The target is the periplasmic mercury ion-binding protein from Pseudomonadota.

Target sequence: MKNLILIMSMFISFGVTAAEKTVTLDVPGMFCPTCPITVKKSLINVDGVKDVKVSLKDKTAIVTYEDEAADVEDLTFATENSGYPSTVRK

Starting nanobody, numbered sequentially along the chain: DVQLQASGGGSVQAGGSLRLSCVASQNLSSNNLMGWYRQVPGSQRERVALIQGGRTRYAGSVEGRFTISRDNAKNSIYLQMNNLKPEDSAVYYCRATYGRMYWGQGTQVTVSS

Backbone model:
């Protein structure tokens, strides 16, 4: 009984991990074949970003990130700084 | 682990100025994102200003009145707040990203009409 309680106590603290979130950014300024490379680099360099899928056709970037390391404004700031202003798709 | 120490808050009449300072315990480069946020009780914390790599972004409500700056030698950022309005009253927090987000303790700004 005491050992089971200690095990339960040791595992309760891990019930919540940093949440991964996915957001779609509209990036209307991507007109060139190499534009997605720049946009992807700007986003992947943001601390907490785990994955970036950029579509030239759709003019979007789908970003997976850790909520505790980044927020959505970090992402739009990064693309803006690379010359590609973006907005969060609702 | 990054510790952030914010200071410079206080009370001021509308139209006045204040300068906030934030010192980081780690040597952050200009490429590490830093910023100022503010929160009024009962509301979500909102972004006031960001700075990274010499680039800045401001909330629309403060643009033209507030200026964020960075002094890498002092490992600090500042927020110069001019033409203060009662709507600017809030607790102001500094933030730094160094692998994850770190937050300073707040400094109260109170603007009386």
């Amino acid at each position: 009984m005491k050992n089971l309680i200690l095990i339960m106590s040791m595992f309760i603290s891990f019930g919540v991990t940093a949440a991964e979130k996915t957001v779609t950014l509209d990036v209307p300024g991507m007109f060139c074949p190499t534009c997605p490379i720049t946009v992807k680099k700007s986003l992947i360099n943001v601390d907490g970003v785990k994955d970036v899928k950029v579509s030239l056709k759709d003019k979007t970037a789908i970003v997976t990130y850790e909520d505790e390391a980044a927020d959505v404004e970090d992402l739009t700031f990064a693309t803006e700084n690379s010359g590609y202003p973006s907005t969060v798709r609702k | 682990d990054v510790q952030l120490q914010a200071s410079g808050g206080g009370s001021v009449q509308a139209g006045g100025s204040l300068r906030l300072s934030c010192v980081a315990s780690q040597n952050l480069s200009s490429n590490n994102l830093m910023g100022w946020y503010r929160q009024v009780p009962g509301s979500q914390r909102e972004r006031v200003a960001l700075i990274q790599g010499g680039r800045t972004r401001y909330a629309g409500s403060v643009e033209g009145r507030f200026t964020i700056s960075r002094d890498n030698a002092k490992n600090s950022i500042y927020l110069q707040m001019n033409n203060l309005k009662p709507e600017d009253s809030a607790v102001y927090y500094c933030r730094a990203t160094y692998g994850r987000m770190y937050w300073g303790q707040g400094t109260q700004v109170t603007v009386s009409s």

All structures and binding outcomes here are computed, and none has been tested by experiment.

## Candidate 1

Would R57S/T97R bind more strongly or more weakly than the starting nanobody, our first template? Far more weakly, the prediction suggests.

In the template, CDR2 residue R57 hydrogen-bonds to target E73 and T76, rests against T76 and F77, and forms a salt bridge with E80. In CDR3, T97 lies against target D47. The candidate has no reliable docked structure, plausibly because serine lacks arginine's reach and charge, though T97R may contribute.

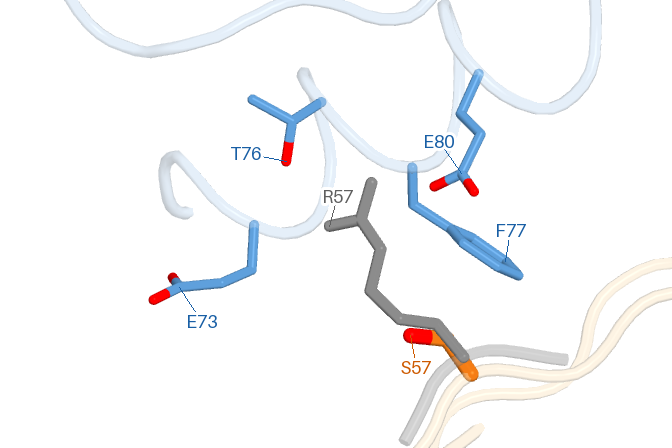
R57S near target E73, T76, F77 and E80, with the old side chain gray, the new one orange and target residues blue. Only one of the repeated predictions is pictured each time, with dashes for its possible hydrogen bonds; the text goes by what most predictions agree on, which may be fewer bonds.

## Candidate 2

Does Q52N/R95Y make the binder less sticky? Yes, much less, as modelled.

Binder Q52 sits against target F77, while R95 in CDR3 pairs with two target aspartates, D71 and D74. Asparagine shortens the first side chain, and tyrosine removes the second's charge. No convincing complex emerges, and the lost salt bridges are a likely cause.

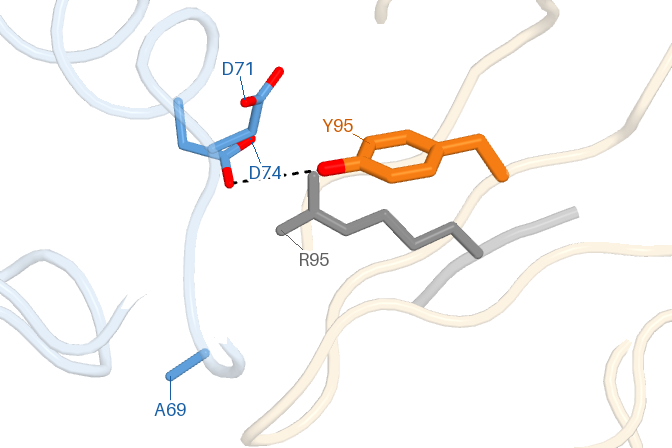
R95Y with target A69, D71 and D74.

## Candidate 3

Is R57Y/G99L a better binder than the template? No, it is predicted to be far poorer.

Tyrosine cannot replace the salt bridge from binder R57 to target E80. In CDR3, G99 hydrogen-bonds through its backbone to target D47, an approach that leucine could crowd. Either might explain why the binder's placement becomes uncertain.

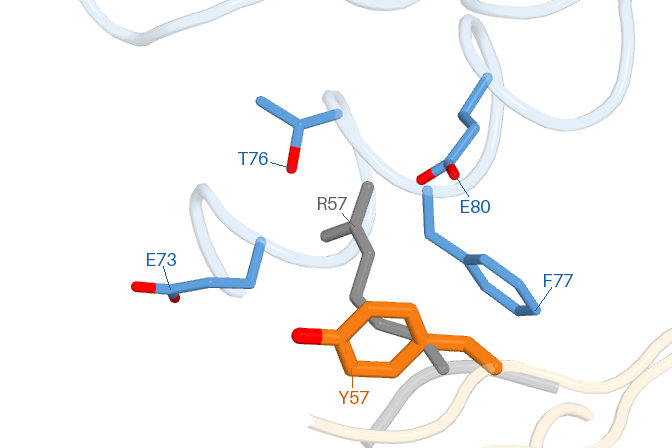
R57Y with target E73, T76, F77 and E80.

## Candidate 4

Is T97H/G99R worth making? Probably not; predicted binding falls sharply.

Both binder positions meet target D47, so arginine looks like a natural partner. Yet no dependable binding mode appears. Glycine's small size and flexible backbone may matter more than added charge, or histidine may fit badly.

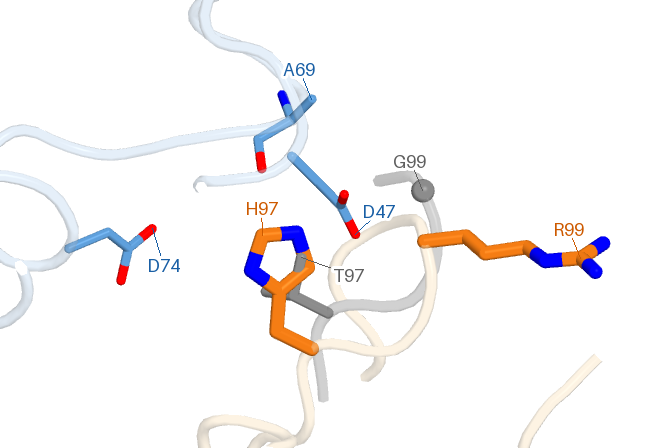
T97H/G99R with target D47, A69 and D74.

## Candidate 5

Would G99L/M101Y strengthen or weaken binding? Weaken it greatly, according to the model.

The template's M101, in CDR3, shares a backbone hydrogen bond with target E68 and nestles against E68 and A69. The candidate cannot be placed with confidence. Two bulkier side chains may keep this loop's backbone from reaching the target.

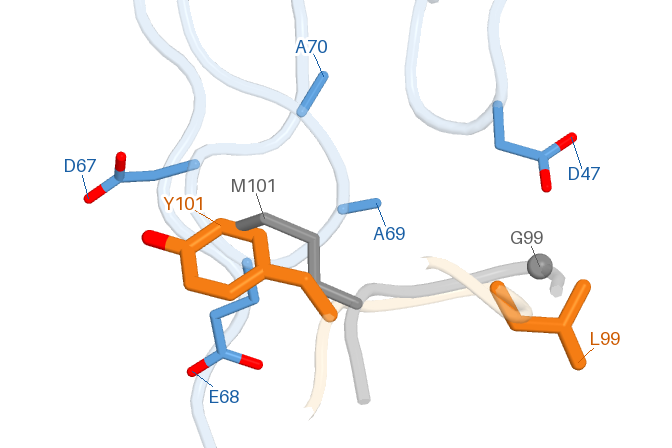
G99L/M101Y with target D47, D67, E68, A69 and A70.

## Candidate 6

With R57K/Y98F, does the binder lose stickiness? Yes, it is expected to be less sticky.

Binder K57 keeps the salt bridge to target E80 and the contact with F77, but loses the hydrogen bonds to E73 and T76 and the packing against T76. Binder residue 98 only grazes target D47 either way. Charge alone thus seems insufficient at 57, where arginine's branched tip can bond to several partners at once.

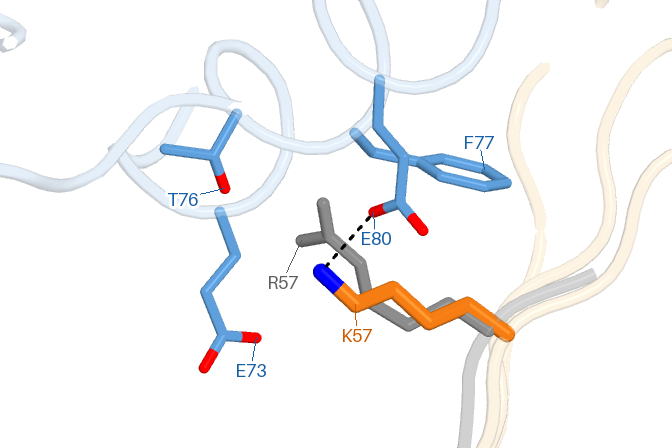
R57K with target E73, T76, F77 and E80.

## Candidate 7

Does I51P/R55Q make a better binder? No, a much poorer one in the prediction.

In CDR2, I51 only brushes target F77, whereas R55 lies against F77 and N81. The candidate finds no trustworthy fit. Proline may distort the strand leading into the loop, and glutamine offers less surface than arginine.

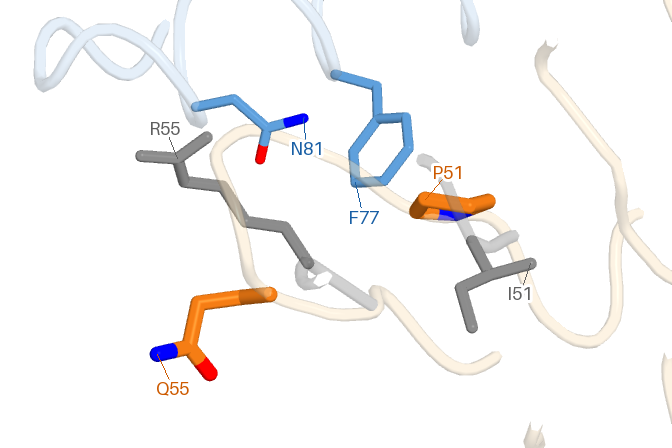
I51P/R55Q overlaid on the template's pose, with target F77 and N81.

## Candidate 8

What about N32H/M101K: is it worthwhile? Probably, yes. A gain in binding is predicted, and this becomes the template.

Binder K101 keeps methionine's contacts with target E68 and A69, adds a hydrogen bond to the backbone of D67, and both touches D71 and forms a salt bridge with it. Neighboring binder R100 loses its packing against A69. CDR1 residue 32 has no lasting contact before or after, so a flexible, positive side chain reaching into an acidic patch is the likelier explanation.

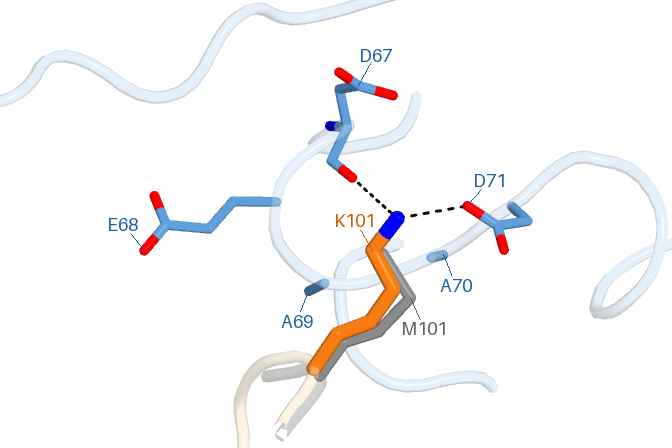
M101K with target D67, E68, A69, A70 and D71.

## Candidate 9

Would T97D/K101I be a stronger or a weaker binder? Far weaker, the computation suggests.

Isoleucine gives up binder K101's side-chain bonds to target D67 and D71, while aspartate at 97 puts a negative charge beside target D47. Both could work against this acidic surface, and no credible complex results.

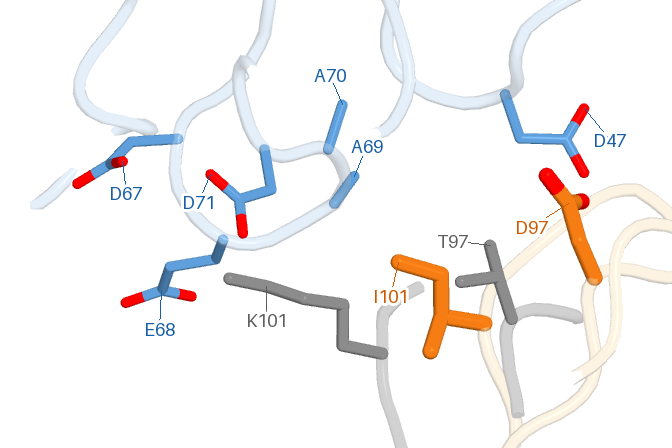
T97D/K101I with target D47, D67, E68, A69, A70 and D71.

## Candidate 10

Does R55Y/Y98D leave the binder less sticky? No, it is predicted to be stickier, and both mutations enter the template.

Binder Y55 meets the same target residues as arginine did, F77 and N81, and its ring may suit that uncharged patch better. Binder D98, like the tyrosine before it, only skims target D47. With the same partners throughout, the contacts do not settle which mutation helps.

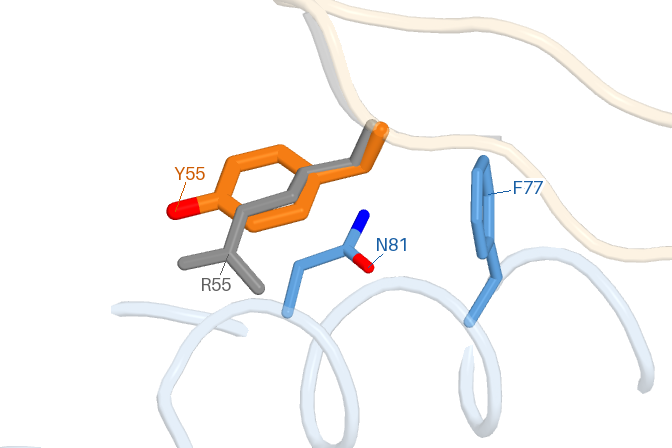
R55Y with target F77 and N81.

## Candidate 11

Is L50E/R57L an improvement on the template? No, it is modelled as a far poorer binder.

Binder L50 makes a hydrophobic contact with target F77. Glutamate puts a charge against that ring, while leucine at 57 can form none of arginine's side-chain bonds to target E73, T76 and E80. Either mismatch could account for the lack of a reliable pose.

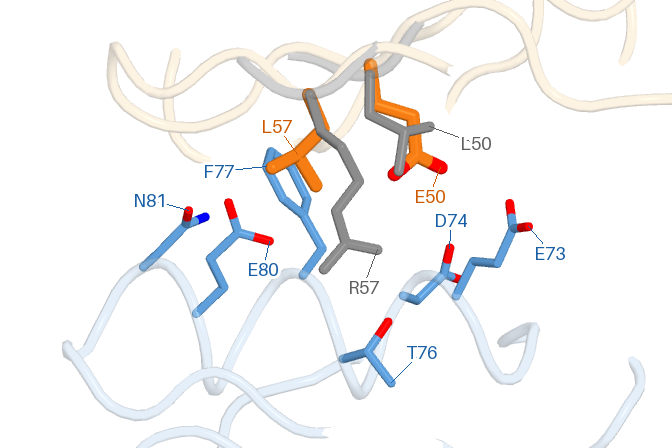
L50E/R57L overlaid on the template's pose, with target E73, T76, F77 and E80.

## Candidate 12

Would Y55K/R100H be worth it? Probably not; a steep drop in binding is predicted.

Binder K55 still lies against target F77 and N81, and CDR3 residue 100 stays at the fringe of target E68 and A69. The contacts do not explain so large a drop, though lysine may cover F77 less well than a ring does.

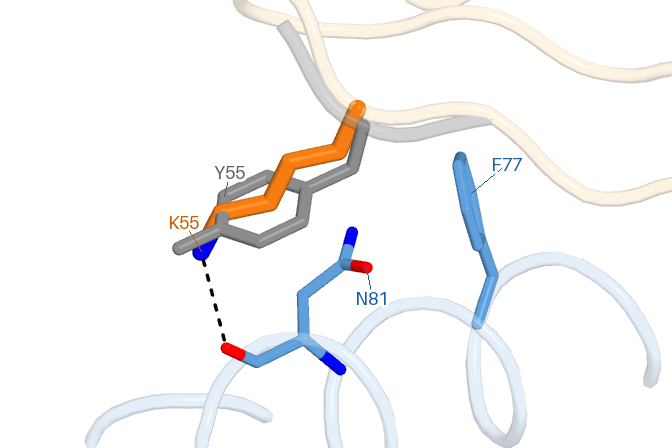
Y55K with target F77 and N81.

## Candidate 13

Would G99F/K101N bind more tightly or more loosely? Much more loosely, by prediction.

Phenylalanine adds bulk where the binder's backbone approaches target D47, and asparagine cannot keep K101's salt bridge to target D71. Both CDR3 footholds may suffer, leaving the docking unresolved.

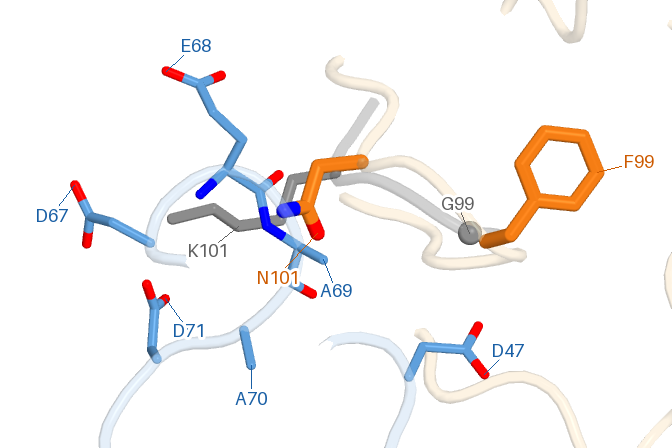
G99F/K101N overlaid on the template's pose, with target D47, D67, E68, A69 and D71.

## Candidate 14

Does Y55D/R95N reduce the binder's stickiness? Yes, and the expected loss is large.

Aspartate replaces the binder's ring against target F77 and N81 with a small negative group. Asparagine removes the charge that pairs with target D71 and D74. No well-defined complex forms, and either mutation could be responsible.

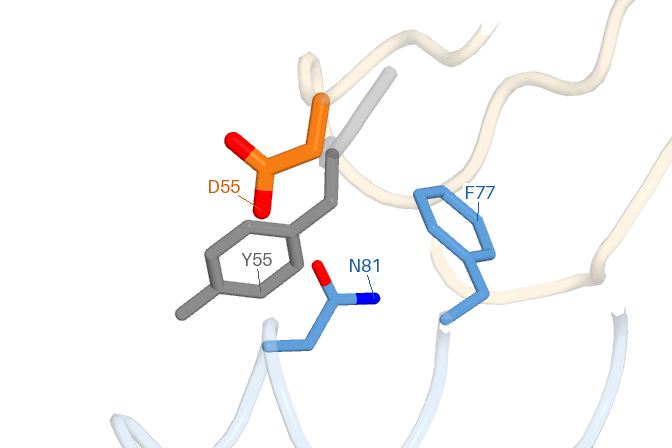
Y55D with target F77 and N81.

## Candidate 15

Is Y55R/K101M the better binder? No, it is computed to be far poorer than the template.

Both positions return to their starting residues, giving up the ring against target F77 and the salt bridge from 101 to target D71. Although the starting nanobody docks with these residues, this candidate has no clear placement. That suggests the retained H32 and D98 cannot sustain the gains by themselves.

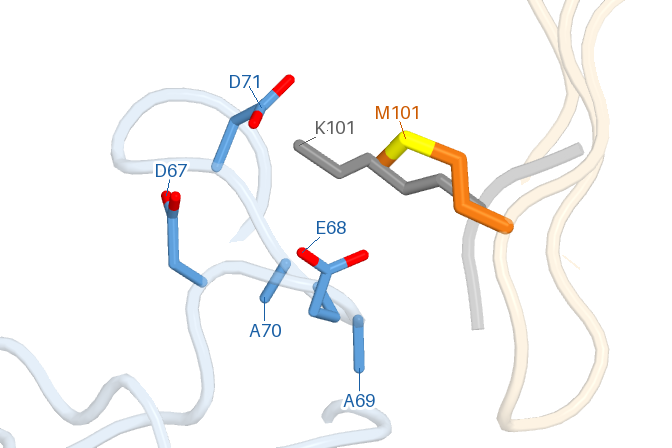
K101M overlaid on the template's pose, with target D67, E68, A69, A70 and D71.

## Candidate 16

Is G53N/T97I worth a try? Probably, yes. Predicted binding rises, and both mutations are kept.

Binder I97 rests against target D47 as threonine did, and K101 gains a contact with target A70. CDR2 residue 53 makes no consistent contact in either form. Isoleucine keeps threonine's branched shape with more nonpolar surface, perhaps seating CDR3 more snugly, but the two mutations' effects cannot be separated.

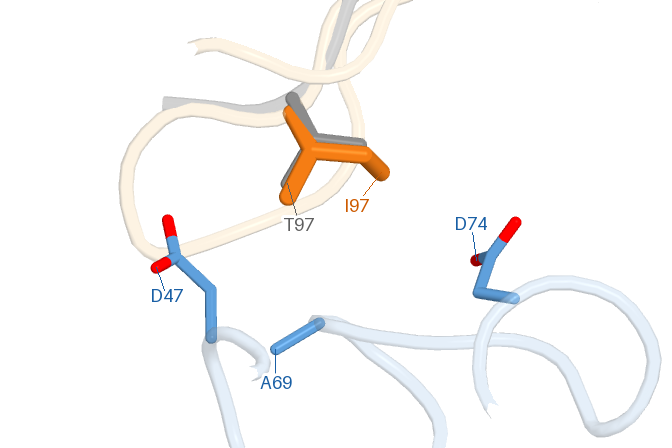
T97I with target D47, A69 and D74.

## What the predictions favor

The best design is candidate 16, carrying N32H/G53N/R55Y/T97I/Y98D/M101K. It has a confidently modelled interface and is predicted to bind far better than the starting nanobody.

Final sequence: DVQLQASGGGSVQAGGSLRLSCVASQNLSSNHLMGWYRQVPGSQRERVALIQNGYTRYAGSVEGRFTISRDNAKNSIYLQMNNLKPEDSAVYYCRAIDGRKYWGQGTQVTVSS

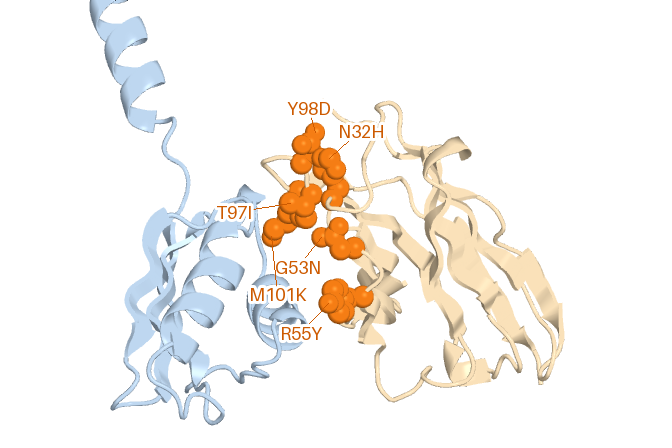
The final complex, with the target pale blue, the binder pale orange and side chains that differ from the start as orange spheres.

The predictions favor long, positive side chains aimed at the target's acidic residues: binder R47 at E73, R57 at E80, R95 at D71 and D74, and K101 at D71. At 57, arginine also supplies hydrogen bonds that lysine misses. Target F77 appears to want hydrophobic or aromatic neighbors, provided by binder L33, L50 and Y55. Beside target D47, the favored pairing is a compact, branched residue at binder 97 and glycine at 99. Binder D98 is tolerated there despite sitting close to a like charge.

Since the mutations come in pairs, individual effects remain inferences. Still, the predictions argue against replacing R57, R95 or K101, adding bulk at 99, or putting a charge at binder 50, 55 or 97. Positive charge seems to help where it can reach a specific acidic partner without crowding the loop that carries it.